Substitutions in an antibody Fv modelled against a Sphingobacteriaceae PepSY-like protein

The starting design was an antibody Fv that sat against a helix and neighbouring loops of its target, a putative beta-lactamase-inhibitor-like, PepSY-like protein from Sphingobacteriaceae. All structures and binding effects described here were predicted by a model, and experiments might show otherwise.

Target sequence: MMKNTFKILPALLLFSASLHASPPNRFDEEVVMSTTLFDHKPVVQVSLPKTALAFIQKHFGKTAVREVKAKKSPTPQGTFYEVKLADDTEIDFGKAGNWIEAKAEEPNKLPTSFFPGAIQAYLKKKFSGIGVESIDKSAAGYKLELTNDTKLYFNANGGFLRKKK

Starting design: VH: QVQLVQSGAEVKKPGSSVKVSCKASGYTFTDYILHWVRQAPGQGLEWMGIILPTLRFIYYNQRFKGRVTITADESTSTAYMELSSLRSEDTAVYYCARDDTVADVILYWGQGTLVTVSS VL: DIVMTQTPLSLSVTPGQPASISCRSSQSVLNSEGNTYLHWYLQKPGQSPQLLIYKVSNRLSGVPDRFSGSGSGTDFTLKISRVEAEDVGVYYCMQSLTALGTFGQGTKLEIK

Modelled complex:
């Protein structure tokens, strides 16, 4: 009989109990939680547009979805869905599944495969070897923040406008 | 070719649970949305939920009030749908189904599993 | 949720005559890339549903050209130019804009 290893058990039990006690009390969402997940819990999922799921699968590879939240009072052109991936990358989608904003968590960087081609070309030409931490899309254009804290601005067609440090 | 082979028919009592399996072959199981859809006798088609294993994304139709659990075993390419607290109105044929990438919509269906809930 | 409403719920058609089924969505099913995620299925007696037409008007390979789909916005139509005995069954429209899609109530087609 081994009396080992679980001196931390009181804290683990508290965490386990708290996680186990909550799942079915939500008002508006259907949540089914397994009671014994060892190192990751299933994320409560809000229905995403199919286009948003396909976008994540295509550009973010095999990174699991950790969380999906529906924005409480979205504007028609703004964020309807806020997605957090297992690596803490955040991606915002509109009502029709269009991406709006993406942000990587340090030390990660965003894939650039979904950026407009002109922006990809500009980054390859002028900022080779420097990653992108975030990108915001609006009707007026794009704002990028690079991993070296440089901010880049592009018009809606992906034409470069200005740089800011 | 894509195949979805479901477990056999079941007869269940009210208040019990049923777990239907769907074994997939002919494709990379984790890369596609798998759907669960049911049809009560003489009725229409009703979505129960979905799973996309690569993203660990699961979503349930809220009308089932948490009675549905969808899981997958990647090592056997098998998905499961469990429906708990069965009622007579849960008598239905249960289908698993998969999207087609060109059509971007369900194309492949399992053969269906009849679940009969009776006293 | 996006509600899909079909009319009529039942059709009885003389062989060789046309049939038309309407489907209305409670909201747009157009995605951000310009695709309209409205589809038509046929479920023949004792069978699983089968895809006929995807994204409004695209016939699946092997579906006879007497089947056609049309529509825009929230109003869509499936037409069968000349109904044949093999066309009996229940027709469903379905939207897949959201990952959890929705079916219409179904339209049962019978031969007179």
């Amino acid at each position: 009989m081994m009396k080992n290893t679980f001196k931390i058990l009181p804290a683990l039990l508290l965490f386990s109990a708290s996680l186990h006690a909550s799942p079915p009390n939500r008002f508006d969402e259907e949540v089914v939680m397994s009671t014994t997940l060892f190192d990751h819990k299933p994320v409560v999922q809000v229905s995403l547009p199919k286009t948003a799921l396909a976008f994540i699968q295509k550009h973010f590879g095999k990174t699991a979805v950790r969380e999906v939240k529906a924005k409480k009072s979205p504007t028609p052109q703004g964020t309807f869905y806020e997605v957090k991936l297992a690596d803490d990358t955040e991606i915002d989608f509109g009502k029709a599944g269009n991406w709006i904003e993406a942000k990587a968590e340090e030390p990660n960087k965003l894939p650039t495969s979904f950026f407009p081609g002109a922006i990809q070309a500009y980054l390859k030409k002028k900022f080779s070897g420097i990653g992108v931490e975030s990108i915001d899309k609006s009707a007026a254009g794009y704002k990028l923040e690079l991993t070296n804290d440089t901010k880049l601005y592009f018009n809606a067609n992906g034409g470069f406008l200005r740089k800011k440090k | 070719q894509v195949q979805l082979v479901q477990s056999g028919a079941e007869v269940k009592k009210p208040g019990s649970s049923v777990k239907v399996s769907c074994k997939a072959s002919g494709y990379t199981f984790t890369d596609y949305i798998l759907h669960w859809v049911r049809q009560a006798p003489g009725q229409g088609l009703e979505w129960m939920g979905i799973i996309l294993p690569t993203l660990r994304f699961i979503y349930y139709n809220q009308r089932f009030k948490g009675r549905v659990t969808i899981t997958a075993d990647e090592s056997t390419s098998t998905a499961y749908m469990e429906l708990s607290s069965l009622r007579s109105e849960d008598t239905a044929v249960y289908y698993c189904a998969r999207d087609d990438t060109v059509a971007d919509v369900i194309l492949y269906w399992g053969q269906g599993t009849l679940v009969t809930v009776s006293s | 949720d996006i509600v899909m409403t079909q009319t009529p719920l039942s059709l009885s058609v003389t062989p060789g005559q046309p049939a038309s089924i309407s489907c209305r969505s409670s909201q747009s099913v157009l995605n951000s890339e310009g695709n309209t995620y409205l589809h038509w299925y046929l479920q023949k007696p004792g069978q699983s549903p089968q895809l006929l037409i995807y994204k409004v008007s695209n016939r699946l390979s092997g579906v006879p050209d007497r089947f056609s789909g049309s529509g825009s916005g929230t109003d869509f139509t499936l037409k069968i130019s000349r109904v044949e005995a093999e066309d009996v069954g229940v027709y469903y429209c379905m939207q897949s804009l959201t990952a959890l899609g929705t079916f219409g109530q179904g339209t049962k087609l019978e031969i007179k």

HC and LC denote the binder's heavy and light chains, numbered sequentially along each chain. In CDR-H2, HC Leu52, Leu55 and Phe57 covered a patch that included target Leu53, Ile56, Gln57 and Val65, while HC Tyr59 lay along target Gln45 to Ser47. Target Lys50 formed a salt bridge with HC Asp99 and hydrogen bonds with the backbones of HC Asp104 and LC Leu97. LC Ala99 paired its backbone with that of target Leu48, and LC Ser32 rested on target Ala96 and Asn98. Each design was made from, and compared with, the best so far, termed the incumbent.

LC p.Leu97Phe was predicted to stabilize the complex. This CDR-L3 position kept its backbone hydrogen bond to target Lys50 and added packing against target Pro49 and Ala96, suggesting that the broader ring reached nonpolar surface that leucine had left uncovered. As the pose shifted, HC Ile33 met target Leu53 and LC Ser32 gained a backbone hydrogen bond with target Ala96. This design became the incumbent.

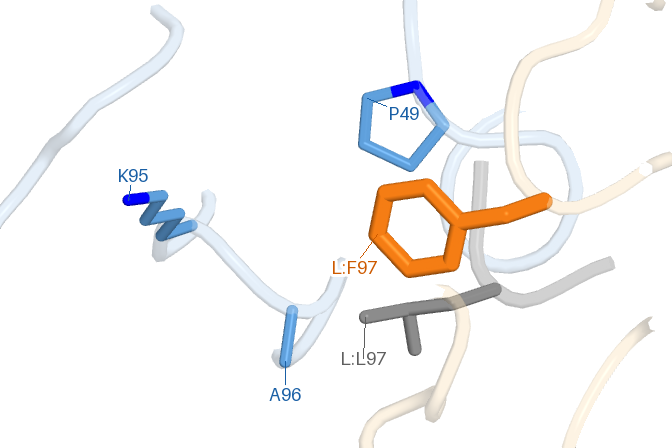
LC p.Leu97Phe is shown with the old side chain in gray, the new one in orange, and target Pro49, Lys95 and Ala96 in blue. Throughout, dashed lines are the polar contacts of just the one model drawn; some don't hold up in repeat predictions, and the text doesn't count them.

HC p.Ile33Pro/p.Pro53Met gave a predicted loss and was set aside. HC Ile33 in CDR-H1 had touched target Leu53, and HC Pro53 in CDR-H2 had touched target Phe38, but neither replacement held a steady contact. The shifted pose gained hydrogen bonds to target Ser47 and Leu48, while HC Asp31 and Leu52 lost their hold on target Gln57. Because proline restricts the backbone, adding one or removing the other may have reshaped these loops.

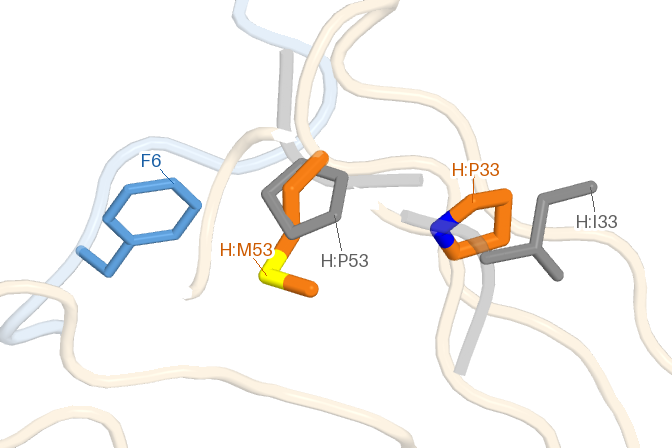
HC p.Ile33Pro/p.Pro53Met is shown with target Phe6, with the old binder laid onto the new pose.

HC p.Asp99Trp/LC p.Glu33Ser was predicted to be severely damaging, and the incumbent stood. HC Asp99 in CDR-H3 had paired with target Lys50, whereas LC Glu33 in CDR-L1 had only grazed target Thr51. The variant could not be placed reliably, leaving its contacts unknown. Replacing the lysine's charge partner with a bulky neutral ring was a plausible cause, although neither substitution was tested alone.

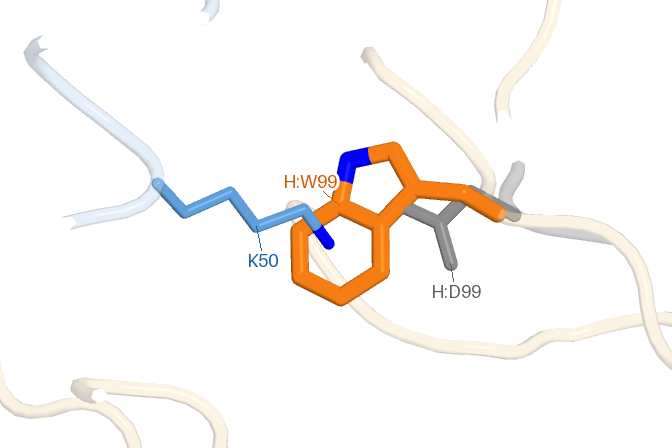
HC p.Asp99Trp is shown with target Lys50, with the variant laid onto the earlier design's pose.

The design carrying HC p.Leu55Ser/p.Asp99Glu was expected to be a much weaker binder and was not kept. It adopted a different pose, in which HC Glu99 still formed a salt bridge with target Lys50. HC Leu55 had nestled among target Leu53, Ile56, Gln57 and Val65 and bonded to the Val65 backbone, but serine made no lasting contact. A small polar side chain probably suited this largely hydrophobic patch poorly, though the longer acid may also have contributed.

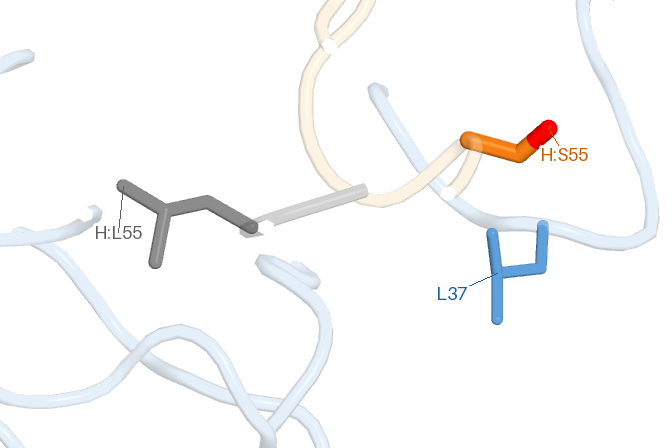
HC p.Leu55Ser is shown with target Leu37, with the old binder superimposed on the new pose.

For HC p.Ile51Val/LC p.Ser32Lys, the predicted loss was large, so the incumbent remained. HC Ile51 had lain against target Phe38, and LC Ser32 had fitted against target Ala96 and Asn98. No dependable pose emerged for the variant. Valine may have fallen short of the phenylalanine, or the long, charged lysine may have fitted poorly where serine had approached the target closely.

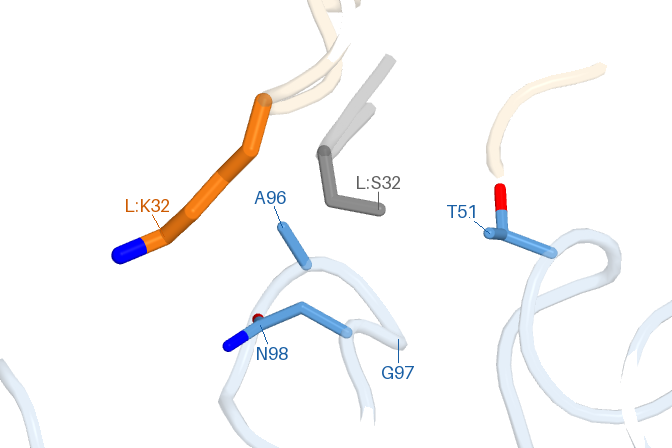
LC p.Ser32Lys is shown with target Thr51, Ala96, Gly97 and Asn98.

HC p.Thr54Ser/LC p.Tyr37Met was predicted to be advantageous, and both substitutions were carried forward. HC Thr54 had only brushed target Gly61 and Lys62, whereas serine formed a hydrogen bond with target Gln57, perhaps because its unbranched side chain could orient more freely. LC Tyr37 had made marginal contact with target Lys50 and Thr51, and methionine made none that persisted. In the shifted pose, the LC Leu100 backbone bonded to target Ser47, while HC Pro53 left target Phe38 and LC Asn31 lost its hydrogen bond to target Thr51. The gain could not be assigned to either substitution alone.

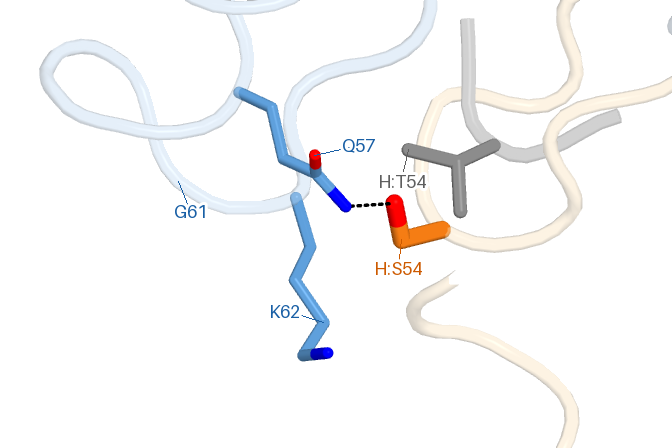
HC p.Thr54Ser is shown with target Gln57, Gly61 and Lys62.

LC p.Asn31Asp/p.Ser32Arg was expected to hurt binding and was dropped. In CDR-L1, aspartate settled against target Thr51, which asparagine had scarcely reached. Arginine kept the contacts with target Ala96 and Asn98 and added Thr51 and Gly97. A hydrogen bond to target Ser47 was lost from HC Tyr59, and another was gained from LC Ala99. These contacts did not readily explain the loss.

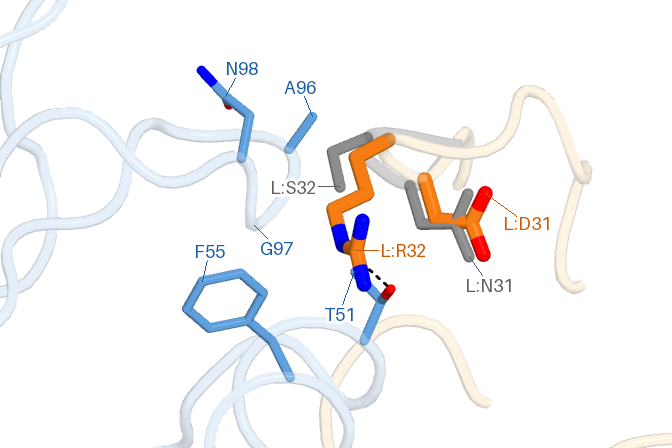
LC p.Asn31Asp/p.Ser32Arg is shown with target Thr51, Phe55, Ala96, Gly97 and Asn98.

HC p.Asp104Asn/LC p.Leu30Pro was predicted to destabilize the complex greatly, leaving the incumbent in place. HC Asp104 had held target Lys50 through both a backbone hydrogen bond and a salt bridge, and neutral asparagine retained only the former. LC position 30 skimmed target Ala96 before and after. The pose shifted, however, removing the packing of LC Ser32 on target Ala96 and of HC Leu52 on target Leu53, along with the hydrogen bond from HC Tyr59 to target Ser47. Either the lost charge or a proline-induced distortion of CDR-L1 could have been responsible.

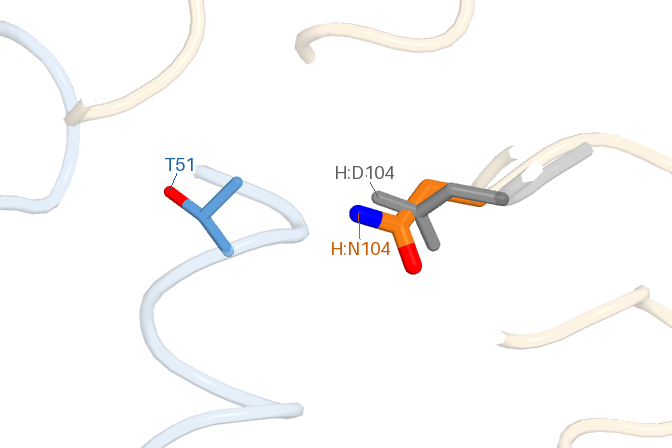
HC p.Asp104Asn is shown with target Thr51, with the old binder laid onto the new pose.

HC p.Val105Thr/LC p.Thr98Met produced a predicted gain and became the incumbent. HC position 105 stayed at the fringe of target Lys50. In CDR-L3, threonine had contacted only target Ser47, whereas methionine extended along Ser47, Leu48 and Pro49, and the adjusted pose brought HC Tyr59 against target Gln45. A long, flexible, nonpolar side chain appeared to suit this target loop, although its effect was not isolated.

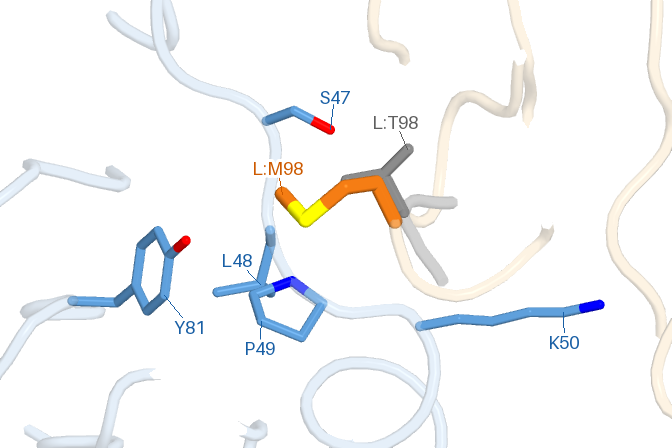
LC p.Thr98Met is shown with target Ser47, Leu48, Pro49, Lys50 and Tyr81.

HC p.Asp104Leu/LC p.Leu30Phe was predicted to be tolerated, roughly matching the incumbent without replacing it. In a shifted pose, HC Leu104 gave up both the salt bridge and the hydrogen bond to target Lys50, while LC Phe30 remained at the edge of target Ala96. The charge at HC position 104 therefore seemed dispensable, making proline the likelier cause of the earlier loss at these two positions.

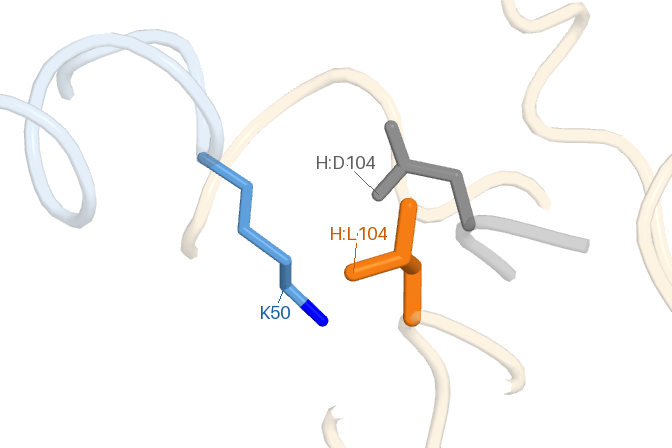
HC p.Asp104Leu is shown with target Lys50.

With HC p.Ser54Leu/p.Leu55Tyr, the Fv was expected to be a weaker binder, and neither substitution was retained. Leucine could not reproduce the serine's hydrogen bond to target Gln57. Tyrosine touched that glutamine and bonded to its backbone, but lost the contacts HC Leu55 had made with target Leu53, Ile56, Gly61 and Val65. HC Leu52 also moved off target Leu53. Together with the earlier serine variant, this suggested that HC position 55 suited a medium-sized aliphatic side chain.

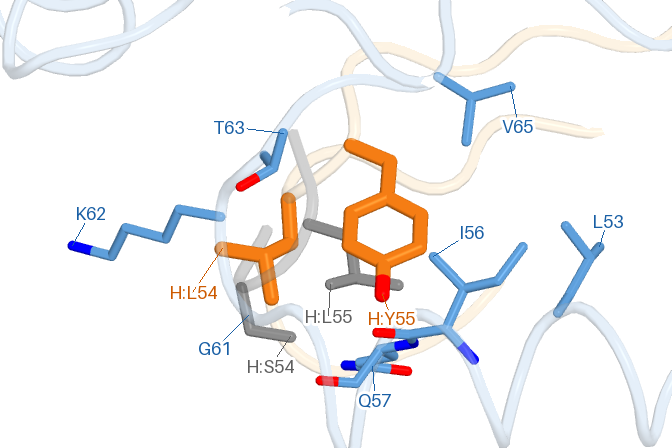
HC p.Ser54Leu/p.Leu55Tyr is shown with target Leu53, Ile56, Gln57, Gly61, Lys62, Thr63 and Val65.

HC p.Phe57Tyr/p.Tyr59Arg was predicted to be damaging and did not displace the incumbent. HC Tyr57 stayed on target Leu53 and Val65 and added packing and a hydrogen bond at target Leu48. HC Arg59 still touched target Gln45, but exchanged the tyrosine's contacts with target Val46 and Ser47 for a hydrogen bond to the Val46 backbone. The Fv took a different pose, so the new bonds may have come at the expense of the overall fit.

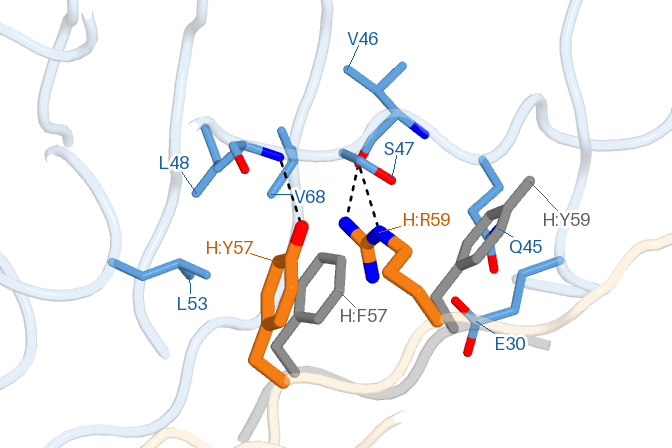
HC p.Phe57Tyr/p.Tyr59Arg is shown with target residues including Gln45, Val46, Ser47, Leu48 and Leu53, with the old binder laid onto the new pose.

HC p.Arg56Ser/p.Tyr59Ser was expected neither to help nor to hurt appreciably, and the incumbent was kept. HC Arg56 had leaned on target Ala64, and HC Tyr59 on target Gln45 to Ser47, whereas both serines made only glancing contact in a shifted pose. Loss of the tyrosine ring alone was thus unlikely to explain the preceding result, which more plausibly reflected the arginine at HC position 59 or the hydroxyl added at 57.

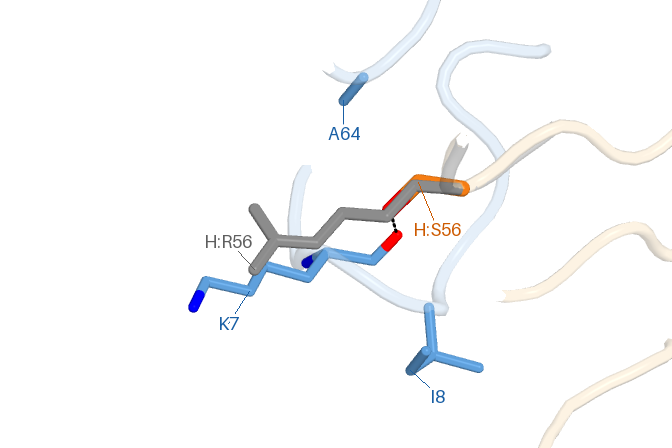
HC p.Arg56Ser is shown with target Lys7, Ile8 and Ala64, with the old binder superimposed on the new pose.

HC p.Leu52Ile/LC p.Ala99Asn led to a large predicted loss and was discarded. HC Leu52 had covered target Leu53 and Gln57, and LC Ala99 had paired with the backbone of target Leu48. The variant's pose was too uncertain to interpret. Branching nearer the backbone may have disturbed CDR-H2, or the larger asparagine may have crowded the backbone pairing in CDR-L3.

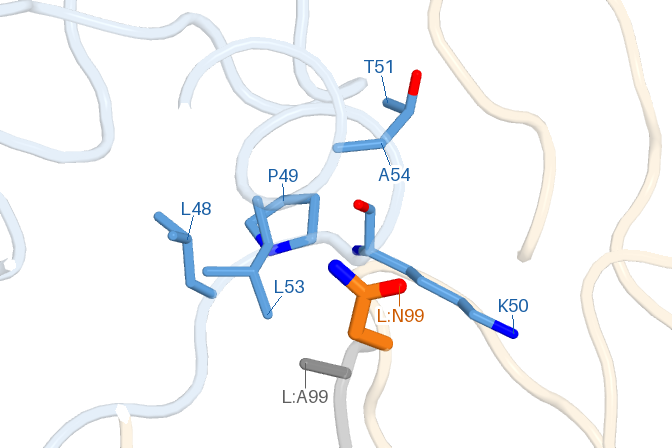
LC p.Ala99Asn is shown with target Leu48, Pro49, Lys50, Thr51, Leu53 and Ala54, with the variant laid onto the earlier design's pose.

The best design overall combined HC p.Thr54Ser/p.Val105Thr with LC p.Tyr37Met/p.Leu97Phe/p.Thr98Met. It was expected to be a much stronger binder than the start, and its interface was predicted with confidence.

Final design: VH: QVQLVQSGAEVKKPGSSVKVSCKASGYTFTDYILHWVRQAPGQGLEWMGIILPSLRFIYYNQRFKGRVTITADESTSTAYMELSSLRSEDTAVYYCARDDTVADTILYWGQGTLVTVSS VL: DIVMTQTPLSLSVTPGQPASISCRSSQSVLNSEGNTMLHWYLQKPGQSPQLLIYKVSNRLSGVPDRFSGSGSGTDFTLKISRVEAEDVGVYYCMQSFMALGTFGQGTKLEIK

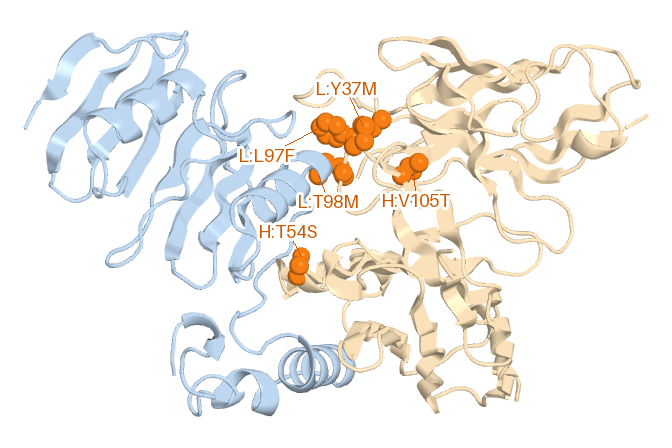
The whole final complex is shown with the target in pale blue, the binder in pale orange, and the side chains that differ from the start as orange spheres.

Overall, the predictions favored nonpolar coverage of two target regions. Around target Pro49, they favored phenylalanine at LC 97, the only substitution tested alone, and probably methionine at LC 98, with a small alanine preserving the backbone pairing at LC 99. Around target Leu53 and Val65, they favored keeping leucines at HC 52 and 55 and phenylalanine at HC 57. The preferred polar partners appeared to be aspartate at HC 99 for target Lys50, serine at HC 54 for target Gln57, and serine at LC 32 beside target Ala96. HC positions 56, 59 and 104 seemed more permissive. As far as paired substitutions could show, the predictions argued against new prolines in CDR-H1 or CDR-L1, long basic side chains at LC 32, serine or tyrosine at HC 55, and added bulk at position 99 of either binder chain.